The target was a Planctomycetia protein containing a resolvase/invertase-type recombinase catalytic domain, possibly just one domain of the full protein: MAKYYASCGSQTLTISAPTAQFAAMRLIDEIMAAHVWIYDDASMSEQTRRDHLVLEALLHLGATVCVSQRGLGRNDEGEFGVPELLDEWHKLMMGLTQMTIAVGLTQRRVLPPAIDSTNSPNNPR

The starting binder was a 124-residue nanobody, numbered here sequentially rather than by an antibody scheme: QVQLVESVGGLVQPGDSLRLSCAASGPISELNAMAWFRQVPGKEREFVSHIRKSGKTGYADSVEGRFTISRDSAKRTVYLQMNTLAPEDTAAYYCAANTGRYVGGSDPDVYASWGQGTLVTVSS

Computed backbone of the complex, before any changes:
């Protein structure tokens, strides 16, 4: 665990994390927390969900997440591309949805349980 | 793999300036950052400067204000302008390139490709 300073656009976070990637993902998660409802909307197609995610990202995220242990702008500062982090974050949200369904919790931003299906179709509507 | 070729270094006097260049070739579409490191024999390789695909730069404290990293519009060549050179700047200078998702930083392990090095000597 190390201390990281992370920034994306005007948003910043200081956090203890095992890696720079974890710190960057935590900042993405903190910014996008208000927008996770798209994973709870049973009527939303996968394509519509991705389109909405991209629009929210354009509104709330910069192009990169900068991370440093010494402080933002210091010589150890590196960066991640937001498109790649957002794709990973989306996959984590979809995985959390699958886990929630598997343990009988259907309220946390999950695809709708299809009648008589153990795996939801990609486009349930 | 990206290949890197540094310009010829030089022998200069204290207070002089020198400009190094590094040309990248090969699969450069994955090139996310380029950097300069330097090494004095018997010592660890020292970070000098990097420039990221975004245009952001970083400098070691020992060179900040004296050295400037830049890149051409095609992003195939990186330059290191070294001003106010001192004998402690004498080293082999290495160009490095990063193709991974975490780009920049001062850790040499982030950089996957390296040039052969070029000698800069600042006379005492």
């Amino acid at each position: 665990m190390a201390k990281y300073y992370a920034s994306c656009g005007s948003q910043t976070l200081t956090i203890s994390a095992p890696t720079a990637q974890f710190a960057a993902m935590r900042l993405i998660d903190e910014i996008m927390a208000a927008h996770v409802w798209i994973y709870d909307d049973a009527s939303m197609s996968e394509q519509t969900r991705r389109d909405h995610l991209v629009l929210e990202a354009l509104l709330h995220l910069g192009a990169t997440v900068c991370v440093s242990q010494r402080g933002l702008g210091r010589n150890d500062e590196g960066e991640f591309g937001v498109p790649e982090l957002l794709d990973e974050w989306h996959k984590l949200m979809m995985g959390l949805t699958q886990m929630t369904i598997a343990v009988g919790l259907t309220q946390r931003r999950v695809l709708p349980p299809a009648i008589d299906s153990t795996n939801s179709p990609n486009n349930p509507r | 793999q990206v290949q890197l070729v540094e310009s010829v270094g030089g022998l200069v006097q204290p207070g002089d300036s020198l400009r190094l260049s590094c040309a990248a070739s090969g699969p450069i579409s994955e090139l996310n950052a380029m950097a300069w490191f330097r090494q004095v024999p018997g010592k660890e390789r020292e970070f000098v400067s990097h420039i990221r695909k975004s245009g952001k730069t970083g400098y070691a404290d020992s060179v900040e204000g004296r050295f400037t990293i830049s890149r051409d519009s095609a992003k195939r060549t990186v330059y290191l302008q070294m001003n106010t050179l001192a004998p402690e700047d004498t080293a082999a200078y290495y160009c490095a390139a990063n193709t991974g998702r975490y780009v920049g930083g001062s850790d040499p392990d982030v950089y996957a490709s390296w040039g052969q090095g070029t000698l800069v000597t600042v006379s005492s």

The site centred on a target loop (Asn75, Asp76, Glu77) and the strand following it (Gly78 to Gly81). Around them lay strand residues Thr64, Cys66 and Val67, loop residue Arg70, and helical residues Ala20, Gln21 and Glu88. The nanobody met this acidic surface mainly with CDR2 and CDR3, while its framework Phe47 rested against the target's Asn75. All structures, and all judgements of whether a change strengthened, weakened or maintained binding, came from computation rather than experiment. Each variant was built on and compared with the baseline, the best design up to that point.

Changing Arg101 to Gln and Tyr102 to His, both in CDR3, was predicted to be deleterious. Arg101 had lain against the target's Phe80 and formed a salt bridge with Glu88. Tyr102 had touched the target's Ala20 and Gly78 to Phe80, hydrogen bonding to the backbone of Val67 and Gly78. The variant could not be placed reliably, and either the lost charge or the smaller, more polar ring might have been responsible.

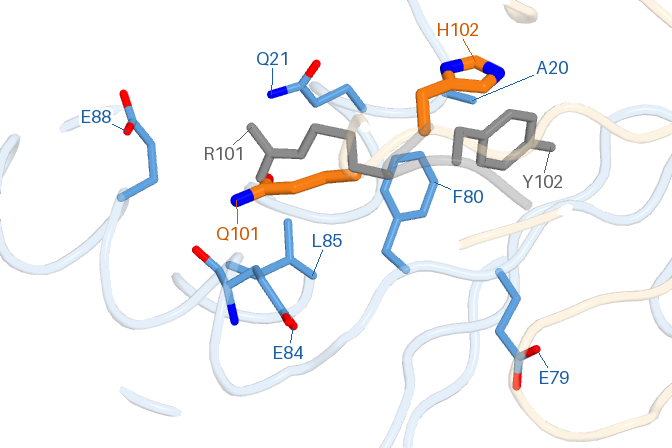
Arg101 to Gln and Tyr102 to His near the target's Ala20, Phe80 and Glu88, with old side chains gray, new ones orange and target residues blue. Throughout, dashed lines are the polar contacts of just the one model drawn; the text goes by what most predictions agree on, which may be fewer bonds.

Tyr102 to Gly, on its own, was expected to hurt. With the ring gone from between the target's Ala20 and Phe80, no dependable binding mode emerged. Glycine probably left that space empty and loosened the loop as well.

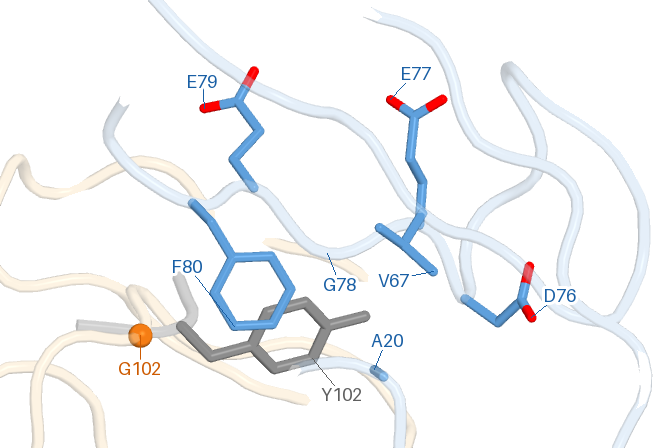
Tyr102 to Gly beside the target's Ala20, Val67 and Gly78 to Phe80.

The pairing of Tyr102 to Met with Gly105 to Leu was predicted to be damaging. The binder's Gly105 had made a backbone-to-backbone hydrogen bond with the target's Glu77, and the new complex was too uncertain to interpret. Methionine may have substituted poorly for a flat ring, or leucine may have crowded the close approach of the backbones.

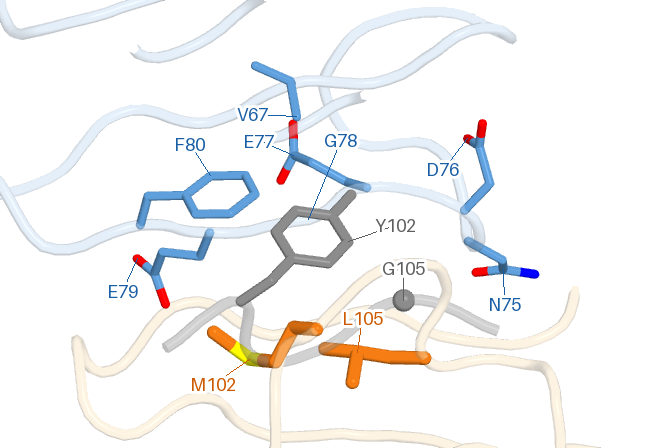
Tyr102 to Met and Gly105 to Leu along the target's Asn75 to Phe80.

In CDR2, Arg52 to Gly together with Tyr59 to Trp was expected to hurt. Arg52 had formed salt bridges with the target's Glu77 and Glu79, whereas Tyr59 only grazed Asn75. The model found no convincing placement. Losing the charge was the likelier cause, though the changes were not separated.

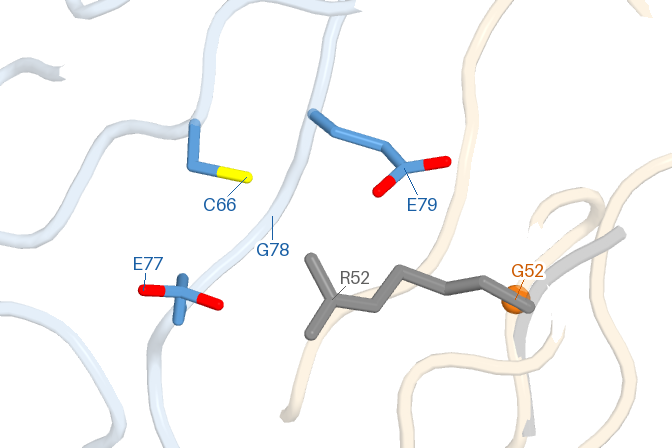
Arg52 to Gly near the target's Glu77 and Glu79, with the variant laid onto the earlier design's pose.

Arg101 to Lys with Tyr102 to Phe was predicted to be beneficial, and this variant became the baseline. Lysine kept the contact with the target's Phe80 and the salt bridge to Glu88. Phenylalanine covered the same target residues as tyrosine but gave up the hydrogen bonds to their backbone and Val67's. The hydroxyl thus seemed dispensable, although the contacts did not explain the gain or show which change supplied it.

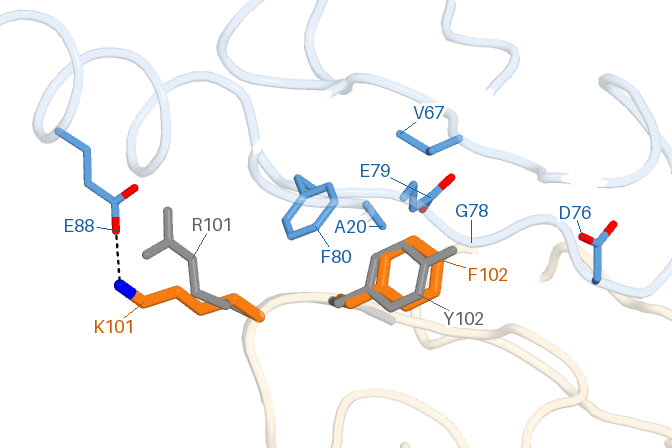
Arg101 to Lys and Tyr102 to Phe among the target's Ala20, Val67, Phe80 and Glu88.

A variant carrying Tyr59 to Arg and Gly105 to Asn was expected to hurt badly. In the baseline, both binder positions used their backbones, Tyr59 to bond with the target's Asn75 and Gly105 with Glu77. Such bonds can survive a new side chain if there is room for it, but here the binder's position became uncertain, perhaps because one replacement did not fit.

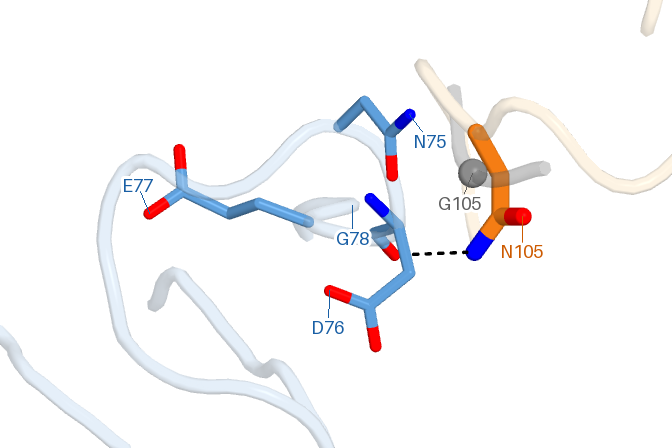
Gly105 to Asn beside the target's Asn75 to Gly78.

Combining Gly105 to Asn with Ser106 to Pro was predicted to be highly deleterious. These neighbouring CDR3 residues had met the target's Glu77 and Asp76, respectively, and no trustworthy complex remained. Replacing glycine and introducing proline both restrict the backbone, so the loop may have been unable to follow the target's contour.

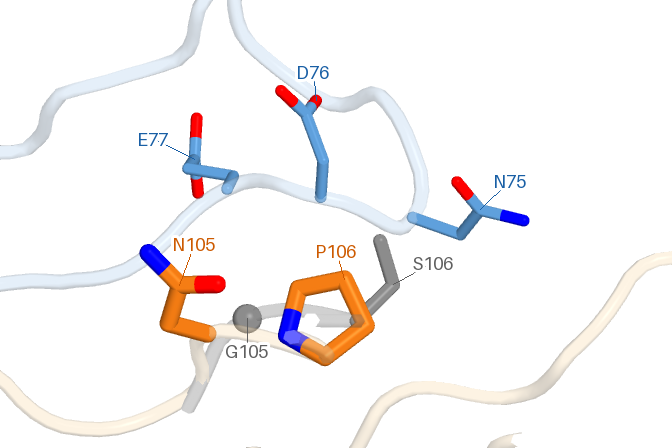
Gly105 to Asn and Ser106 to Pro facing the target's Asn75, Asp76 and Glu77.

His50 to Ser plus Arg52 to His was predicted to be severely damaging. The binder's His50 had only brushed the target's Asn75 and Glu77, but Arg52 had paired with Glu77 and Glu79 and also bonded to the Glu77 backbone. The variant had no well-defined placement. Histidine, shorter and mostly uncharged, was probably a poor stand-in for arginine.

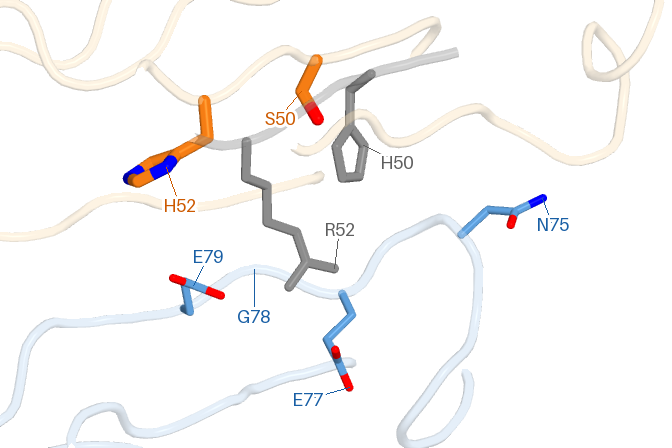
His50 to Ser and Arg52 to His near the target's Asn75, Glu77 and Glu79.

A large deleterious effect was predicted for Arg52 to Tyr with Val103 to His. The first change removed the charge facing the target's Glu77 and Glu79, and the second altered a CDR3 residue whose backbone bonded to that of Glu79. With the resulting complex unresolved, little could be learned about position 103 itself.

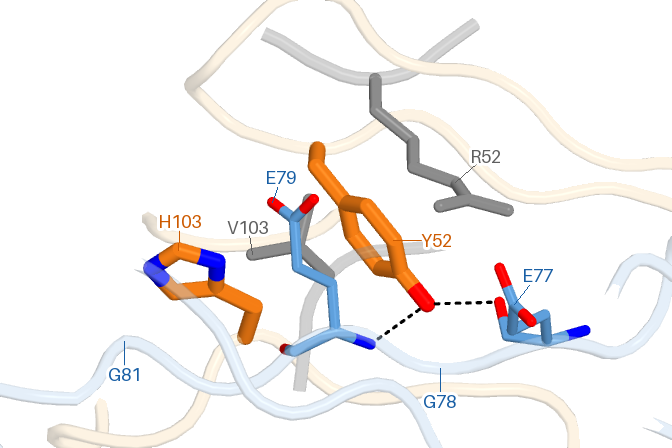
Arg52 to Tyr and Val103 to His along the target's Glu77 to Gly81.

Val103 to Trp was expected to help greatly and was carried forward. Tryptophan preserved the backbone bond to the target's Glu79 while spreading across Thr64, Glu79 and Gly81. Because glycine leaves a strand's surface exposed, a broad ring could plausibly lie flat there, covering an area beyond valine's reach. Elsewhere, the binder's Arg52 gained contact with the target's Gly78, as did its Lys56 with Cys66. The gain came despite the binder's Lys56 losing a salt bridge to Glu79, its Phe102 leaving Ala20 and its Ser106 leaving Asp76.

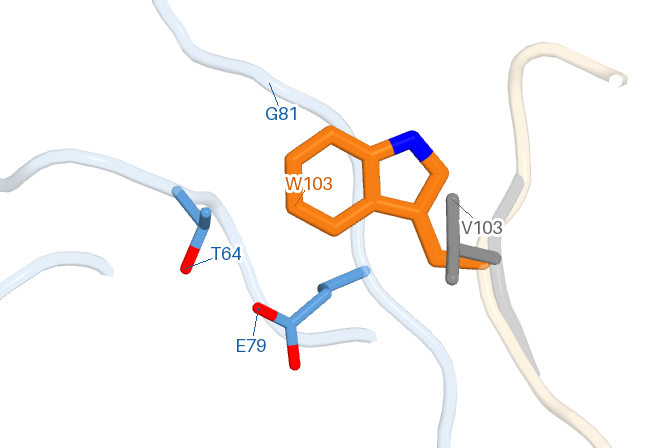
Val103 to Trp at the target's Thr64, Glu79 and Gly81.

Returning Phe102 to Tyr was predicted to be strongly deleterious. Phenylalanine had touched the target's Gly78 and Phe80, and tyrosine added Ala20, Glu79 and a hydrogen bond to the Gly78 backbone. However, the binder's Arg52 lost contact with Gly78 and its Lys101 with Phe80. Accommodating the hydroxyl may have displaced these neighbours or cost more in desolvation than the bond repaid. More contacts at one position did not mean better predicted binding.

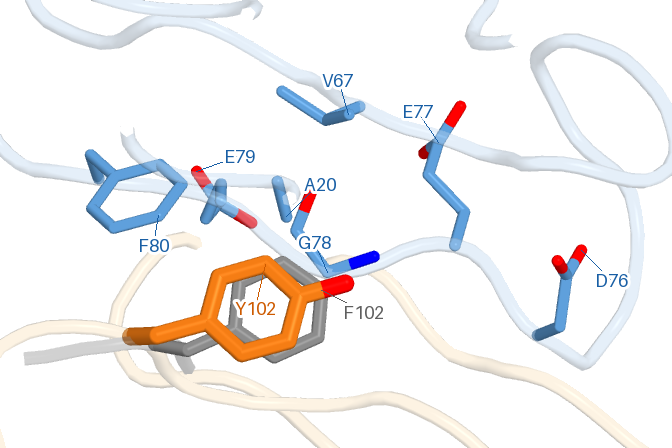
Phe102 to Tyr among the target's Ala20, Val67 and Gly78 to Phe80.

Phe102 to Leu alongside Gly105 to Gln was expected to do considerable harm. This removed the ring lying against the target's Gly78 and Phe80 and added a side chain where the binder's backbone met Glu77. Either could have accounted for the lack of a credible docked structure.

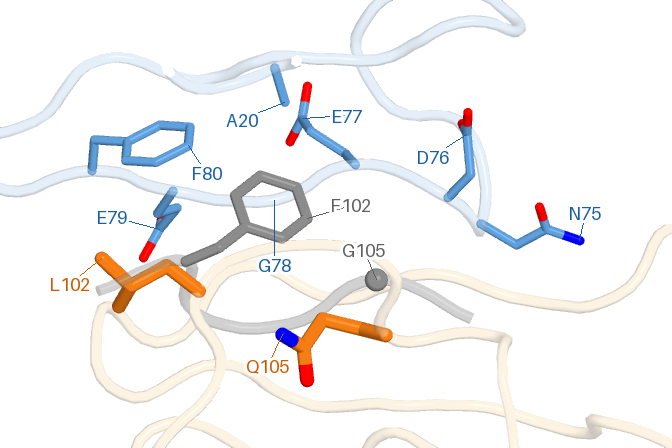
Phe102 to Leu and Gly105 to Gln near the target's Ala20, Glu77 and Phe80.

Arg52 to Tyr with Phe102 to Tyr was predicted to be very damaging. The salt bridges to the target's Glu77 and Glu79 could no longer form, and the position of the binder was left in doubt. Since tyrosine at 102 had already been costly alone, the share due to position 52 was unclear.

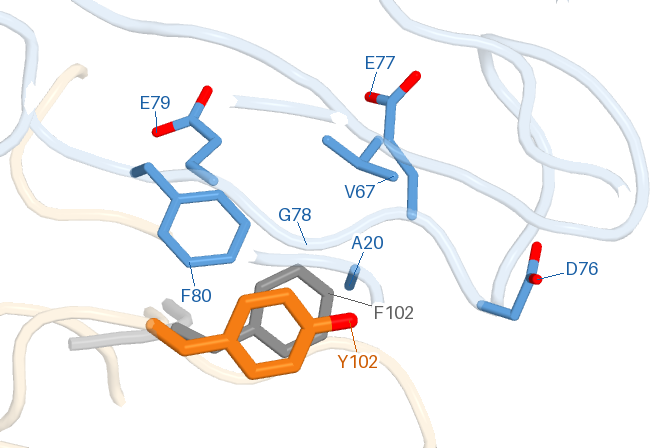
Phe102 to Tyr beside the target's Ala20, Val67 and Asp76 to Phe80.

Two CDR3 changes, Ser106 to Asn and Val110 to Leu, were together predicted to be advantageous, and both entered the baseline. Serine had only skimmed the target's Asn75 and Asp76, whereas asparagine settled against both and hydrogen bonded to Asn75. Its longer amide side chain seemed suited to this polar loop. Position 110 had no consistent target contact before or after, but an indirect contribution from leucine could not be excluded.

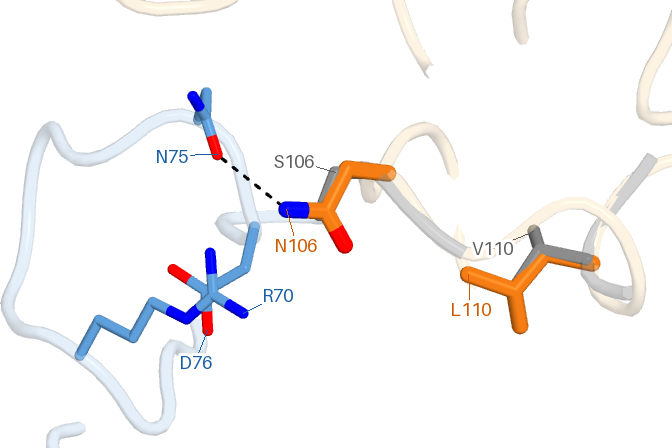
Ser106 to Asn and Val110 to Leu, with the target's Arg70, Asn75 and Asp76.

Tyr59 to Val was predicted to be neutral, and the baseline kept tyrosine. Valine made the same backbone hydrogen bond to the target's Asn75, suggesting that the ring contributed little to this interface.

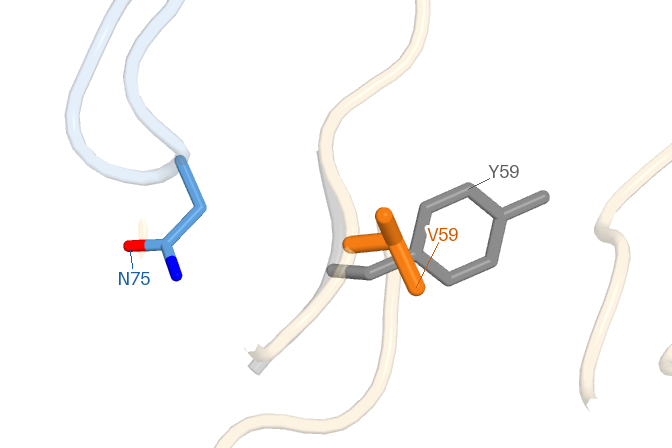
Tyr59 to Val next to the target's Asn75.

Trp103 to Tyr was expected to hurt. Tyrosine retained the backbone bond and side-chain contact with the target's Glu79 but lost Thr64 and Gly81. Being aromatic was apparently not enough, and the patch seemed to call for tryptophan's wider double ring.

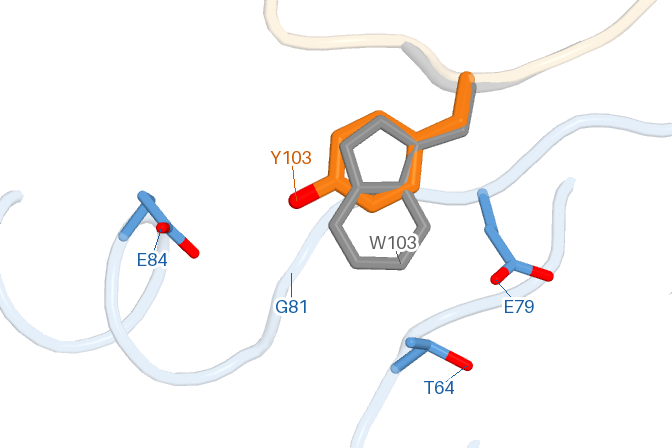
Trp103 to Tyr near the target's Thr64, Glu79 and Gly81.

Gly105 to Ala with Asn106 to Gly was predicted to be highly damaging. The variant removed the amide that bonded to the target's Asn75 and added a methyl group beside the backbone bond to Glu77, and it yielded no reliable complex. Even alanine may have been too large at 105, though the loss of Asn106 clouded that reading.

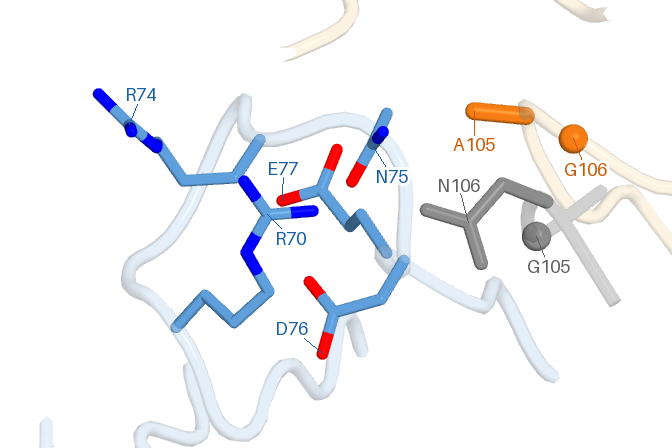
Gly105 to Ala and Asn106 to Gly facing the target's Arg70 and Arg74 to Glu77.

Arg52 to Ile, alone, was expected to hurt substantially. Isoleucine still touched the target's Glu79, but both salt bridges and the Glu77 contact disappeared, as did the hydrogen bond from the binder's Ser54 to Glu79. This isolated change suggested that the glutamates needed a charged partner, which hydrophobic contact could not replace.

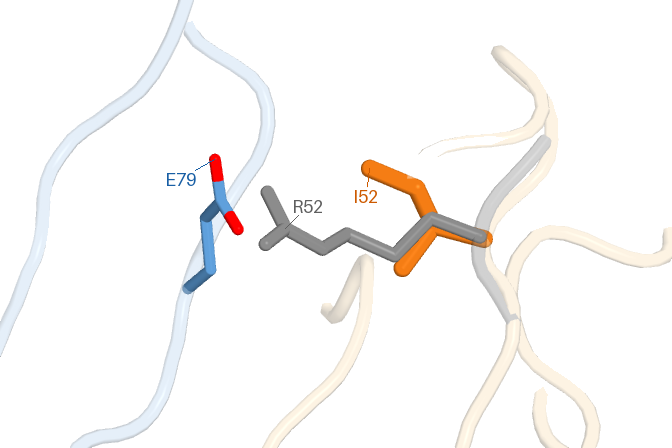
Arg52 to Ile at the target's Glu79, with the old binder laid onto the new pose.

The best design overall carried Arg101 to Lys, Tyr102 to Phe, Val103 to Trp, Ser106 to Asn and Val110 to Leu. It had a confidently modelled interface and was predicted to bind far better than the starting nanobody.

Its sequence was: QVQLVESVGGLVQPGDSLRLSCAASGPISELNAMAWFRQVPGKEREFVSHIRKSGKTGYADSVEGRFTISRDSAKRTVYLQMNTLAPEDTAAYYCAANTGKFWGGNDPDLYASWGQGTLVTVSS

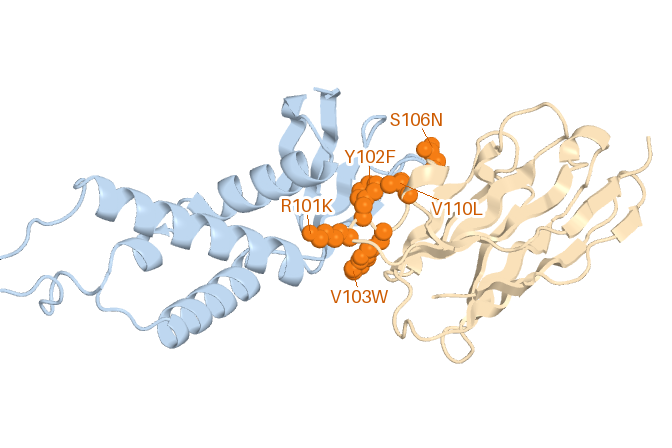
The whole final complex, with the target pale blue, the binder pale orange and side chains that differ from the start as orange spheres.

The predictions favored a binder that followed the target's Asn75 to Gly81 closely and answered its acidic residues with positive charge. Arg52 served the target's Glu77 and Glu79, supported at Glu79 by the binder's Ser54 and Lys56, while Lys101 served Glu88. The preferred rings were phenylalanine at 102, against the target's Ala20, Gly78 and Phe80, and tryptophan at 103, across Thr64, Glu79 and Gly81. Backbone bonds from binder positions 103 and 105 held CDR3 along the target, and an amide at 106 appeared to suit Asn75, while position 59 tolerated valine. The predictions argued against uncharged residues at 52, tyrosine or loss of the ring at 102, and smaller side chains at 103. They also favored keeping Gly105, since every variant replacing it fared worse, although each carried a second change.